Two Helices on a Greasy, Charged Surface: Designing a Minibinder for a YlbF Family Regulator

How does a small protein hold a surface that is oily in one place and highly charged in the next? The target here, a YlbF family regulator from Eubacteriales, poses that problem. Its site is built from helices. Part of it is a patch of leucine, valine, alanine and phenylalanine, which calls for nonpolar side chains that can bury against it. Around that patch lie lysines, an arginine, a few acids and several amide side chains, which call for charge and hydrogen bonding. A binder has to match each region without spoiling its neighbor.

The binder is a 63-residue minibinder that meets this surface with two helices. All structures and binding effects below were computed, not measured, and they may be wrong.

Target sequence: MEIMEAAHELGNLIKKSEQYVNLKESEALALKDSEGVQLLNDLRILQSEYNKAIKEKLGNEAITSLKHLVEMKQEEIFEYRPTGLFVKAKNEFDAFMKEINDKIIEGITGEAPSCKSGGCSGCKSCGH

Starting binder sequence: SASEAFIQLIELQFIQFDLIKILDEILEEGDDEEAEKAIEAIVEEMDYINELQDEAMEEILNS

Computed backbone of the complex, before any changes:
Amino acid sequence: MEIMEAAHELGNLIKKSEQYVNLKESEALALKDSEGVQLLNDLRILQSEYNKAIKEKLGNEAITSLKHLVEMKQEEIFEYRPTGLFVKAKNEFDAFMKEINDKIIEGITGEAPSCKSGGCSGCKSCGH
Amino acid sequence: SASEAFIQLIELQFIQFDLIKILDEILEEGDDEEAEKAIEAIVEEMDYINELQDEAMEEILNS
């Protein structure tokens, strides 16, 4: 198998993965949810106001209040299921892609994954 | 596409959160000229990221 064919076949396998399917399903639901989209738009606007407060040197009280509003809006997004589930799925997919990249690097360097010589004997699958 | 813009919007917000953390550390260290230059550079980056978020949100809303 040629290297470019192998890369394309890897892409086909990733597309079928649980992580990619969950990402695409959660993304579709979040995109259709007008309240979720509104929360994201609110966060973008609050971020702009926070940036402006720093640039205009409005003082610690104003800057701290705007930072708190940004943080509260981020929590609302995590707590609201369509956006929260999407963020979770995105994080899981990114972790999955990192694992794939680590496997590619292992193939290049020949280094084994985490459970080497560090005393994995008798531990759960691959502790420290 | 709207799907790509949606993912990008979230990625850009993660970057904003990281920049806020860095900014907090600088603000705690002091008010010297070097700190002010660093703050200005970080906020300029935050504004650039926010402009990209504006574009992503517009694409989402227009789809």

In the starting model, helix 1 of the binder laid F6, I7, L9 and I10 over the oily patch around the target's L31, L40 and F86, while its E11 and D24 paired with the target's K90 and K67. Helix 2 added M57 and I60 near the target's V37, with D47 and D54 facing K55 and R44. Each variant below was compared with the parent, meaning the best design so far.

1. The first variant carried E4Y, near the start of helix 1. Predicted affinity held level, and the parent stayed as it was. E4 had only grazed the target's E27, and Y4 did the same. A larger aromatic ring probably brings little where there is almost no contact to improve.

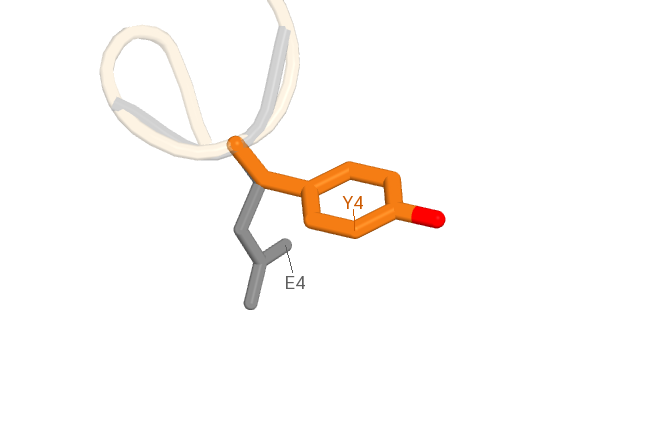
E4Y in close-up, with the old side chain in gray and the new one in orange; no target residue (blue) is close enough to be drawn. Each close-up shows one of several predicted models, with close polar atoms joined by dashes; the text counts only contacts that most of the models share.

2. F6E/I39V/N50W changed one residue on helix 1 and two on helix 2. Predicted affinity fell sharply, so the parent was kept. F6 had packed against the target's A30, L31, L40 and F86, whereas E6 kept only L31. V39 still made just slight contact with I54, and W50 kept N50's hydrogen bond to the backbone of R44 while adding packing on that residue. Nearby, S3, I7 and E11 also lost contacts. A charged side chain in an oily pocket is a likely contributor, though the three mutations were not separated.

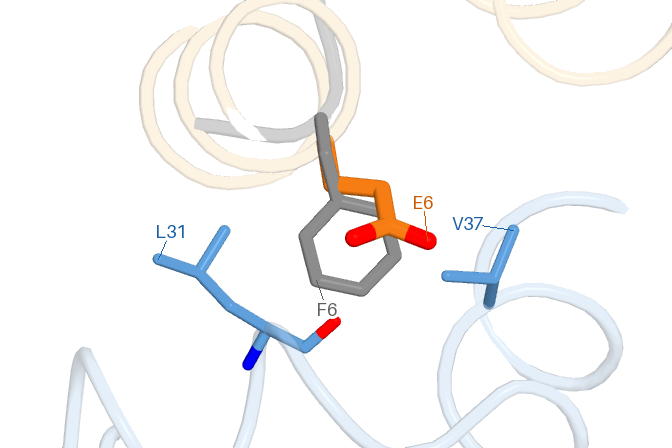
F6E, with the target's L31 and V37.

3. V43P put a proline into helix 2. Predicted affinity was essentially unchanged, and V43 remained in the parent. Both side chains packed on the target's I54 and K55. Proline often disturbs helices, but the modelled contact survived, which may be why the swap made so little difference.

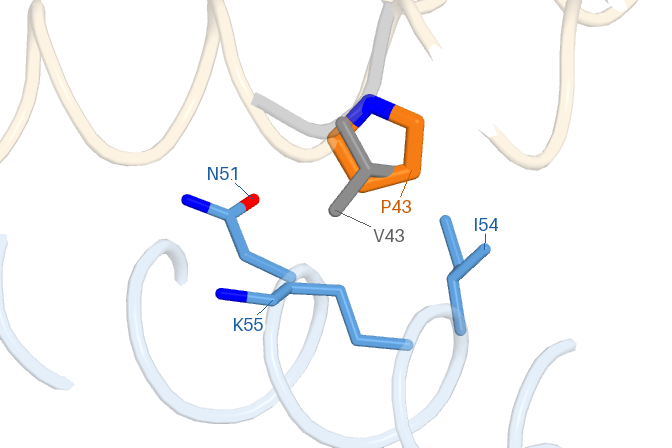
V43P, with the target's N51, I54 and K55.

4. E4R/D47H/D54E altered three charged positions, one on helix 1 and two on helix 2. Predicted affinity barely moved, and none of the three was carried forward. R4 touched E27 as lightly as E4 had. D47 had bonded to the target's N51 and formed a salt bridge with K55, while H47 merely brushed N51. E54 still packed on R44 but lost D54's salt bridge. Since two salt bridges vanished without a clear penalty, they perhaps counted for little in the prediction.

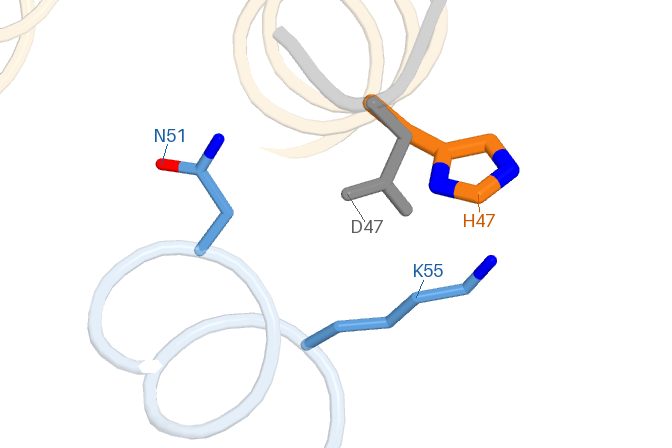
D47H, with the target's N51 and K55.

5. Q13Y/Q16M/L23M reshaped the middle of helix 1. There was no real change in predicted affinity, and the parent stood. Q13 had packed on the target's L43 and hydrogen-bonded to Q47. Y13 spread over L40, L43, R44 and Q47, and its side chain bonded to the backbones of L40 and R44. M16 kept the packing on Q47, and M23 kept Y50 and I54. Elsewhere, M57 lost its contact with V37. The contacts alone do not explain why the broader reach of Y13 brought no gain.

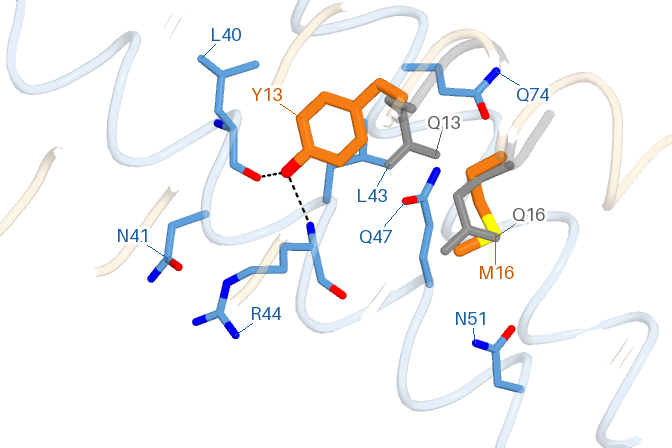
Q13Y and Q16M, with target residues including L40, L43, R44 and Q47.

6. F17N replaced an aromatic residue in the middle of helix 1 with a small amide. Predicted affinity rose, and N17 became part of the parent. F17 had packed on the target's Q74; N17 hydrogen-bonded to it instead. Polar Q74 is probably a better partner for an amide than for an oily ring. Other contacts shifted too: Q53 gained a hydrogen bond to Q47, while M46 and N50 lost theirs to N51 and R44.

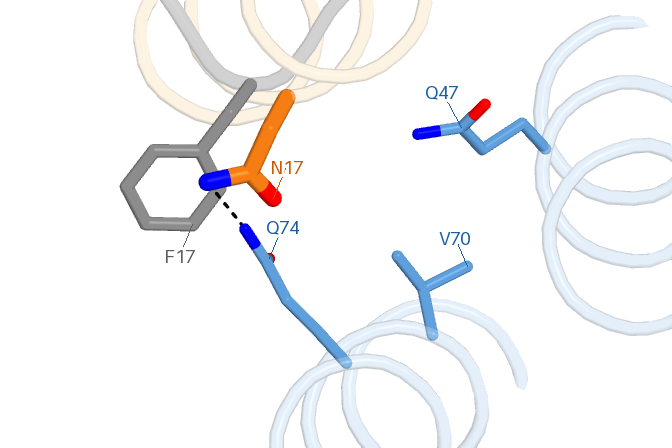
F17N, with the target's Q47, V70 and Q74.

7. Q16Y, one helix position before the new N17, left predicted affinity about where it was, so Q16 stayed. Q16 had packed on the target's Q47. Y16 packed on both Q47 and N51, bonding to the backbone of the first and to the second directly. At the same time, I10 lost its contact with L40, and Q13 exchanged its backbone hydrogen bonds for one from its side chain to Q47. The new contacts may have been offset by those losses.

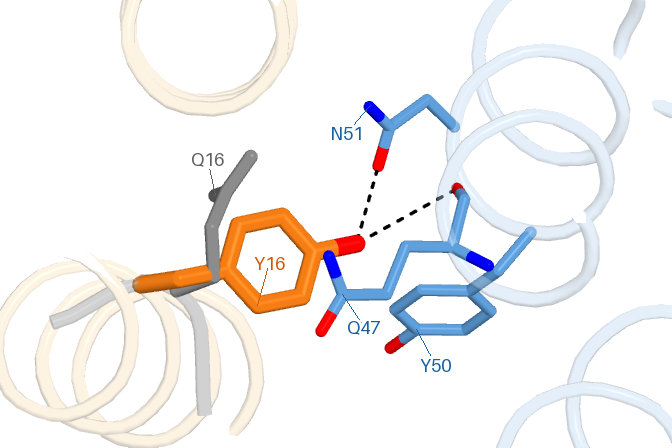
Q16Y, with the target's Q47, Y50 and N51.

8. F14I/L23W/D54W changed two nonpolar residues on helix 1 and an acid on helix 2. Predicted affinity fell, and the parent was retained. F14 had packed on the target's F78 and V87, but I14 had no steady contact. W23 kept I54 and added I63. W54 packed on R44 without the salt bridge that D54 had made. The smaller residue at 14 may have left an oily area uncovered, but with three mutations together the cause remains open.

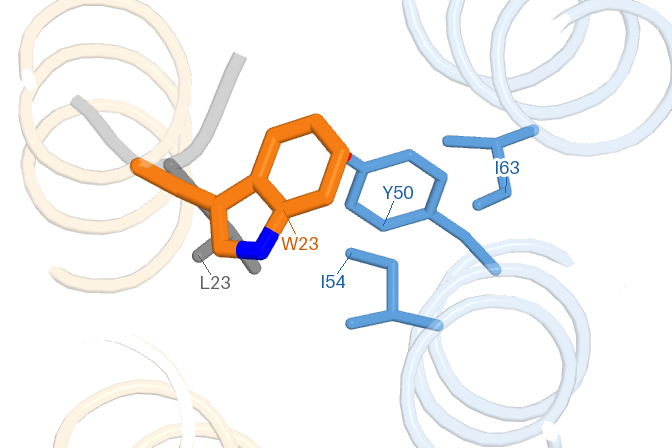
L23W, with the target's Y50, I54 and I63.

9. Q13T shortened a side chain on helix 1. Predicted affinity stayed flat, and the parent kept Q13. Q13 had bonded through its side chain to the backbone of the target's L40 and packed on L43 and Q47. T13 kept L43, along with the hydrogen bond from the binder's own backbone to Q47. Those surviving contacts may have been enough to hold the result steady.

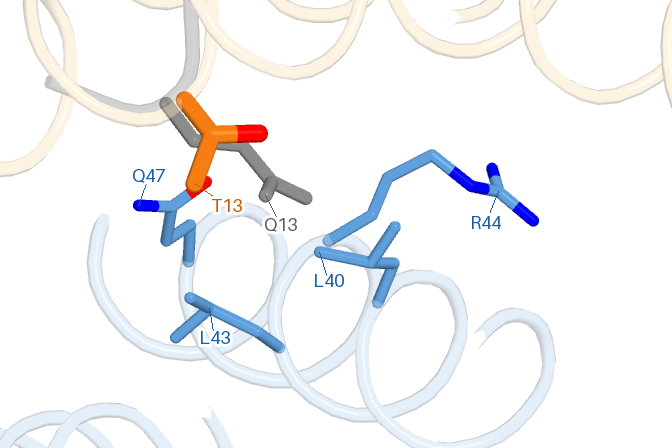
Q13T, with the target's L40, L43, R44 and Q47.

10. I7Y/I10V/Q53E combined two changes on helix 1 with one on helix 2. Predicted affinity rose, and all three mutations entered the parent. I7 had packed on the target's E27, F86 and K90. Y7 gave up E27, kept the other two, and added packing on L23 and a hydrogen bond to D94. V10 still covered L40 and F86. E53 kept its packing on R44 but lost Q53's hydrogen bond to Q47. Tyrosine's mix of ring and hydroxyl plausibly suits this mixed corner, though the gain belongs to the set, not to any one member.

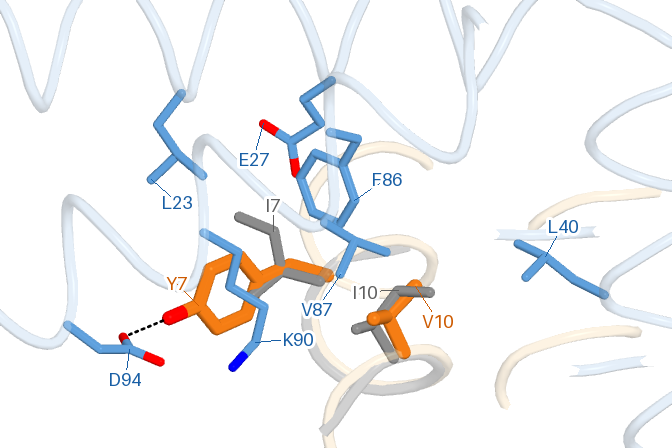
I7Y and I10V, with target residues including L23, L40, F86, K90 and D94.

11. S3A removed a hydroxyl near the start of helix 1. Predicted affinity was much the same, and S3 stayed in the parent. S3 had made only slight contact with the target's K24, E27 and L31, and A3 kept a light touch on the last two. With so little contact at stake, a small effect is unsurprising.

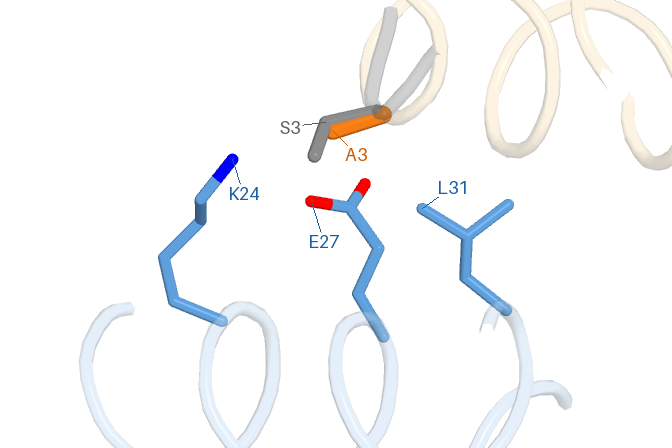
S3A, with the target's K24, E27 and L31.

12. Q16V/E25R/V43S mixed two helix 1 changes with one on helix 2. Predicted affinity showed no meaningful shift, and the parent was unaltered. V16 packed on the target's Q47 as Q16 had. Neither E25 nor R25 had a steady contact. V43 had packed on I54 and K55, while S43 hydrogen-bonded to N51 through both its side chain and its backbone. Polar contact may have stood in for the lost packing.

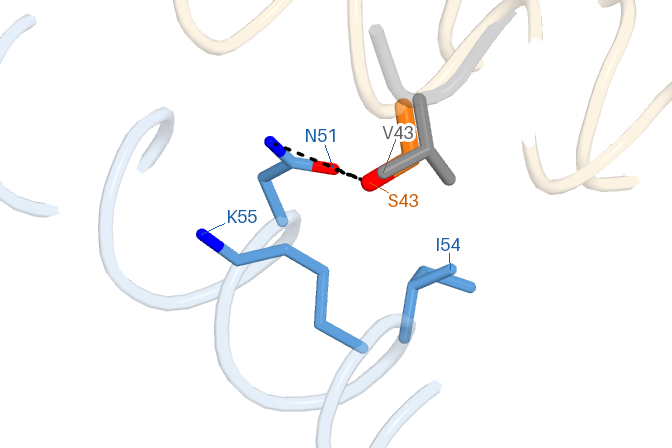
V43S, with the target's N51, I54 and K55.

13. E11D/I20Q/N50Q touched both helices. Predicted affinity remained level, and none of the three was adopted. D11 kept the packing and salt bridge with the target's K90 but sat near D94, which has the same charge. Q20 kept Y50 and lost V70. Q50 still packed on S48 and gained hydrogen bonds to the backbones of R44 and S48. Gains and losses perhaps balanced, but the set cannot show which mattered.

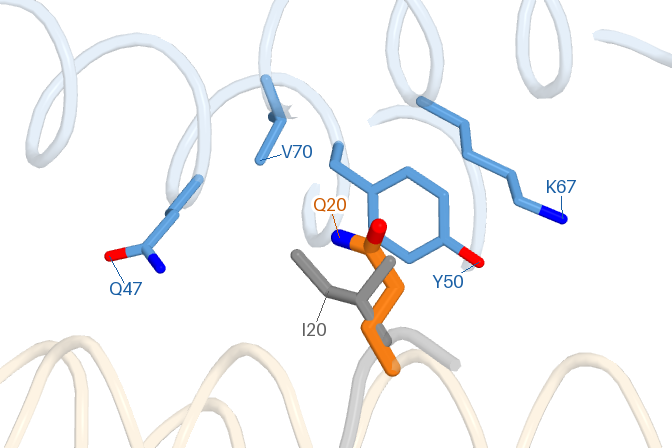
I20Q, with the target's Q47, Y50, K67 and V70.

14. E11T tested the same helix 1 position alone. Predicted affinity was again about the same, and E11 stayed. E11 had packed on the target's K90 and formed a salt bridge with it, whereas T11 made a hydrogen bond. The full charge pair therefore seems to have added little here.

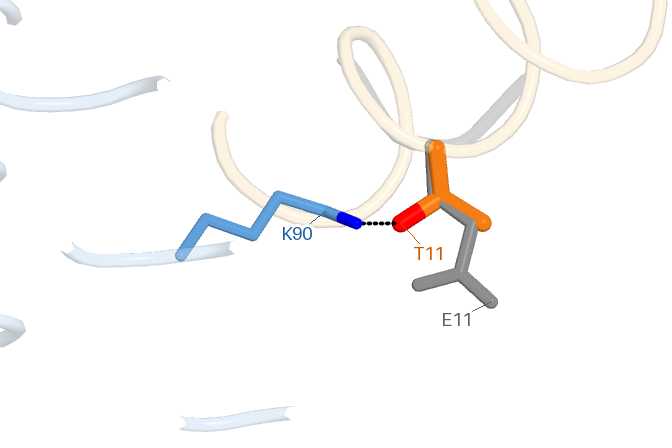
E11T, with the target's K90.

15. Y7R/D18I/I20M changed three helix 1 residues. Predicted affinity dropped, so the parent kept Y7, D18 and I20. Y7 had packed on the target's L23, F86 and K90 and bonded to D94. R7 lost all of that for a salt bridge with E27, and it sat close to K24, another positive charge. Neither D18 nor I18 had a steady contact, while M20 kept Y50 and V70 and added K67. Repulsion from K24 may have contributed, though the mutations were not tested apart.

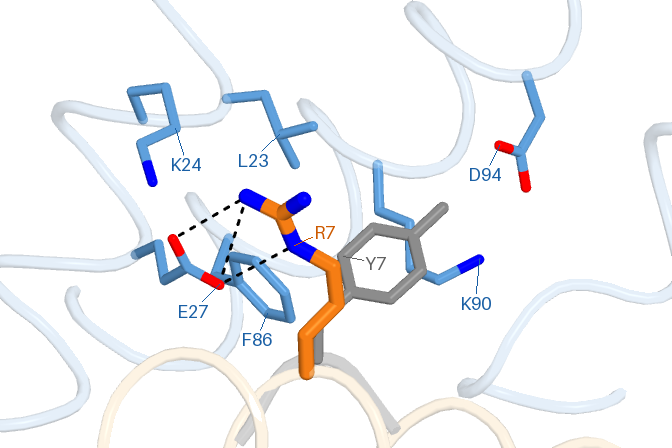
Y7R, with target residues including K24, E27, F86, K90 and D94.

16. Q16V, now on its own, made no clear difference to predicted affinity, and Q16 remained. Both side chains packed on the target's Q47. The long part of Q47's side chain is nonpolar, so it can probably accept valine as readily as glutamine.

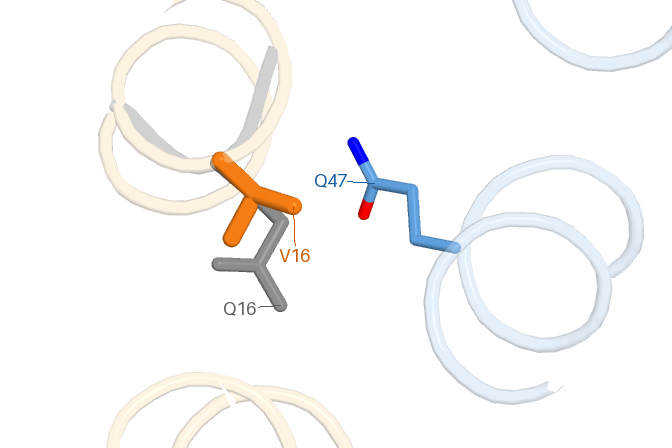
Q16V, with the target's Q47.

17. V43S, also alone this time, left predicted affinity roughly unchanged, and V43 was kept. Packing on the target's I54 and K55 again gave way to side-chain and backbone hydrogen bonds with N51. L23 lost I54 and M46 lost Y50. The new polar contacts may have made up for the lost oily ones.

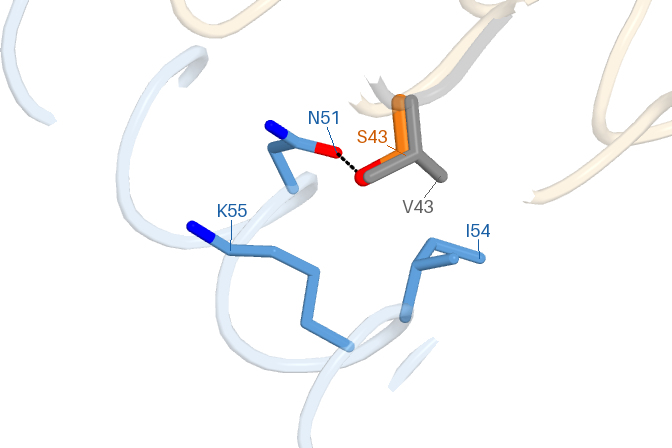
V43S as a single mutation, with the target's N51, I54 and K55.

18. I60Q placed an amide near the end of helix 2. Predicted affinity fell, and I60 stayed in the parent. I60 had packed on the target's L31 and V37, while Q60 offered a hydrogen bond to the backbone of L31. That bond probably did not repay the loss of nonpolar packing.

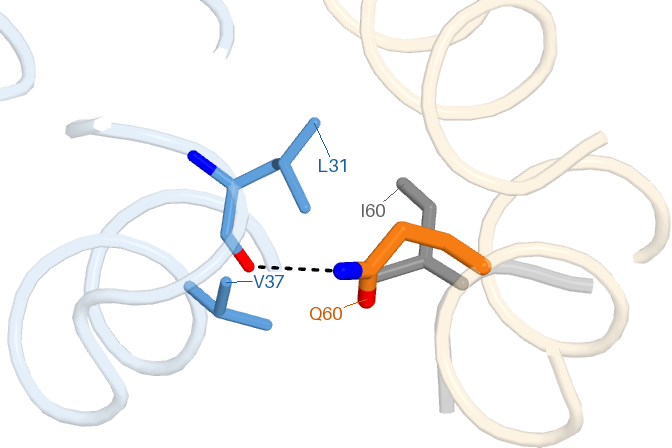
I60Q, with the target's L31 and V37.

The best design overall was the parent formed in the tenth variant: the starting binder plus F17N, I7Y, I10V and Q53E.

Final binder sequence: SASEAFYQLVELQFIQNDLIKILDEILEEGDDEEAEKAIEAIVEEMDYINELEDEAMEEILNS

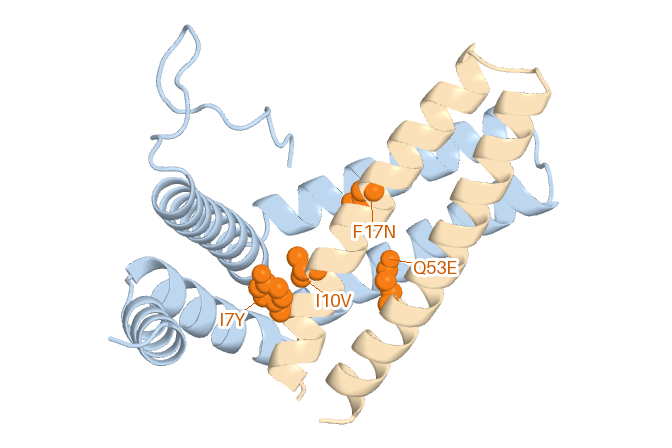
The whole final complex, with the target in pale blue, the binder in pale orange, and the side chains that differ from the start as orange spheres.

What does this target want from a binder? The predictions favor a nonpolar core on its oily patch. The clearest evidence is at position 60, where isoleucine against L31 and V37 outperformed glutamine in a direct test. Phenylalanine at 6 and 14 fits the same pattern, but both were changed only in company. L9 and M57 also lie on this patch and were never varied.

At the edges, the chemistry should follow the neighbor. Asparagine at 17, facing Q74, was favored over phenylalanine on its own. Tyrosine at 7, among F86, K90 and D94, came with a predicted gain, and arginine there with a loss, each time alongside other mutations.

Other positions look forgiving. Threonine could replace glutamine at 13, valine or tyrosine could replace it at 16, and proline or serine could replace valine at 43, all with little predicted change. Acids facing K90, K55 and R44 are reasonable choices, yet losing the salt bridge to K90 cost little, and so did losing those to K55 and R44 together.

The predictions advise against trading buried nonpolar packing for a polar group, and they urge caution about placing positive charge near K24. They also suggest that extra contacts do not guarantee a gain: larger side chains at 13 and 16 touched more of the target without raising predicted affinity.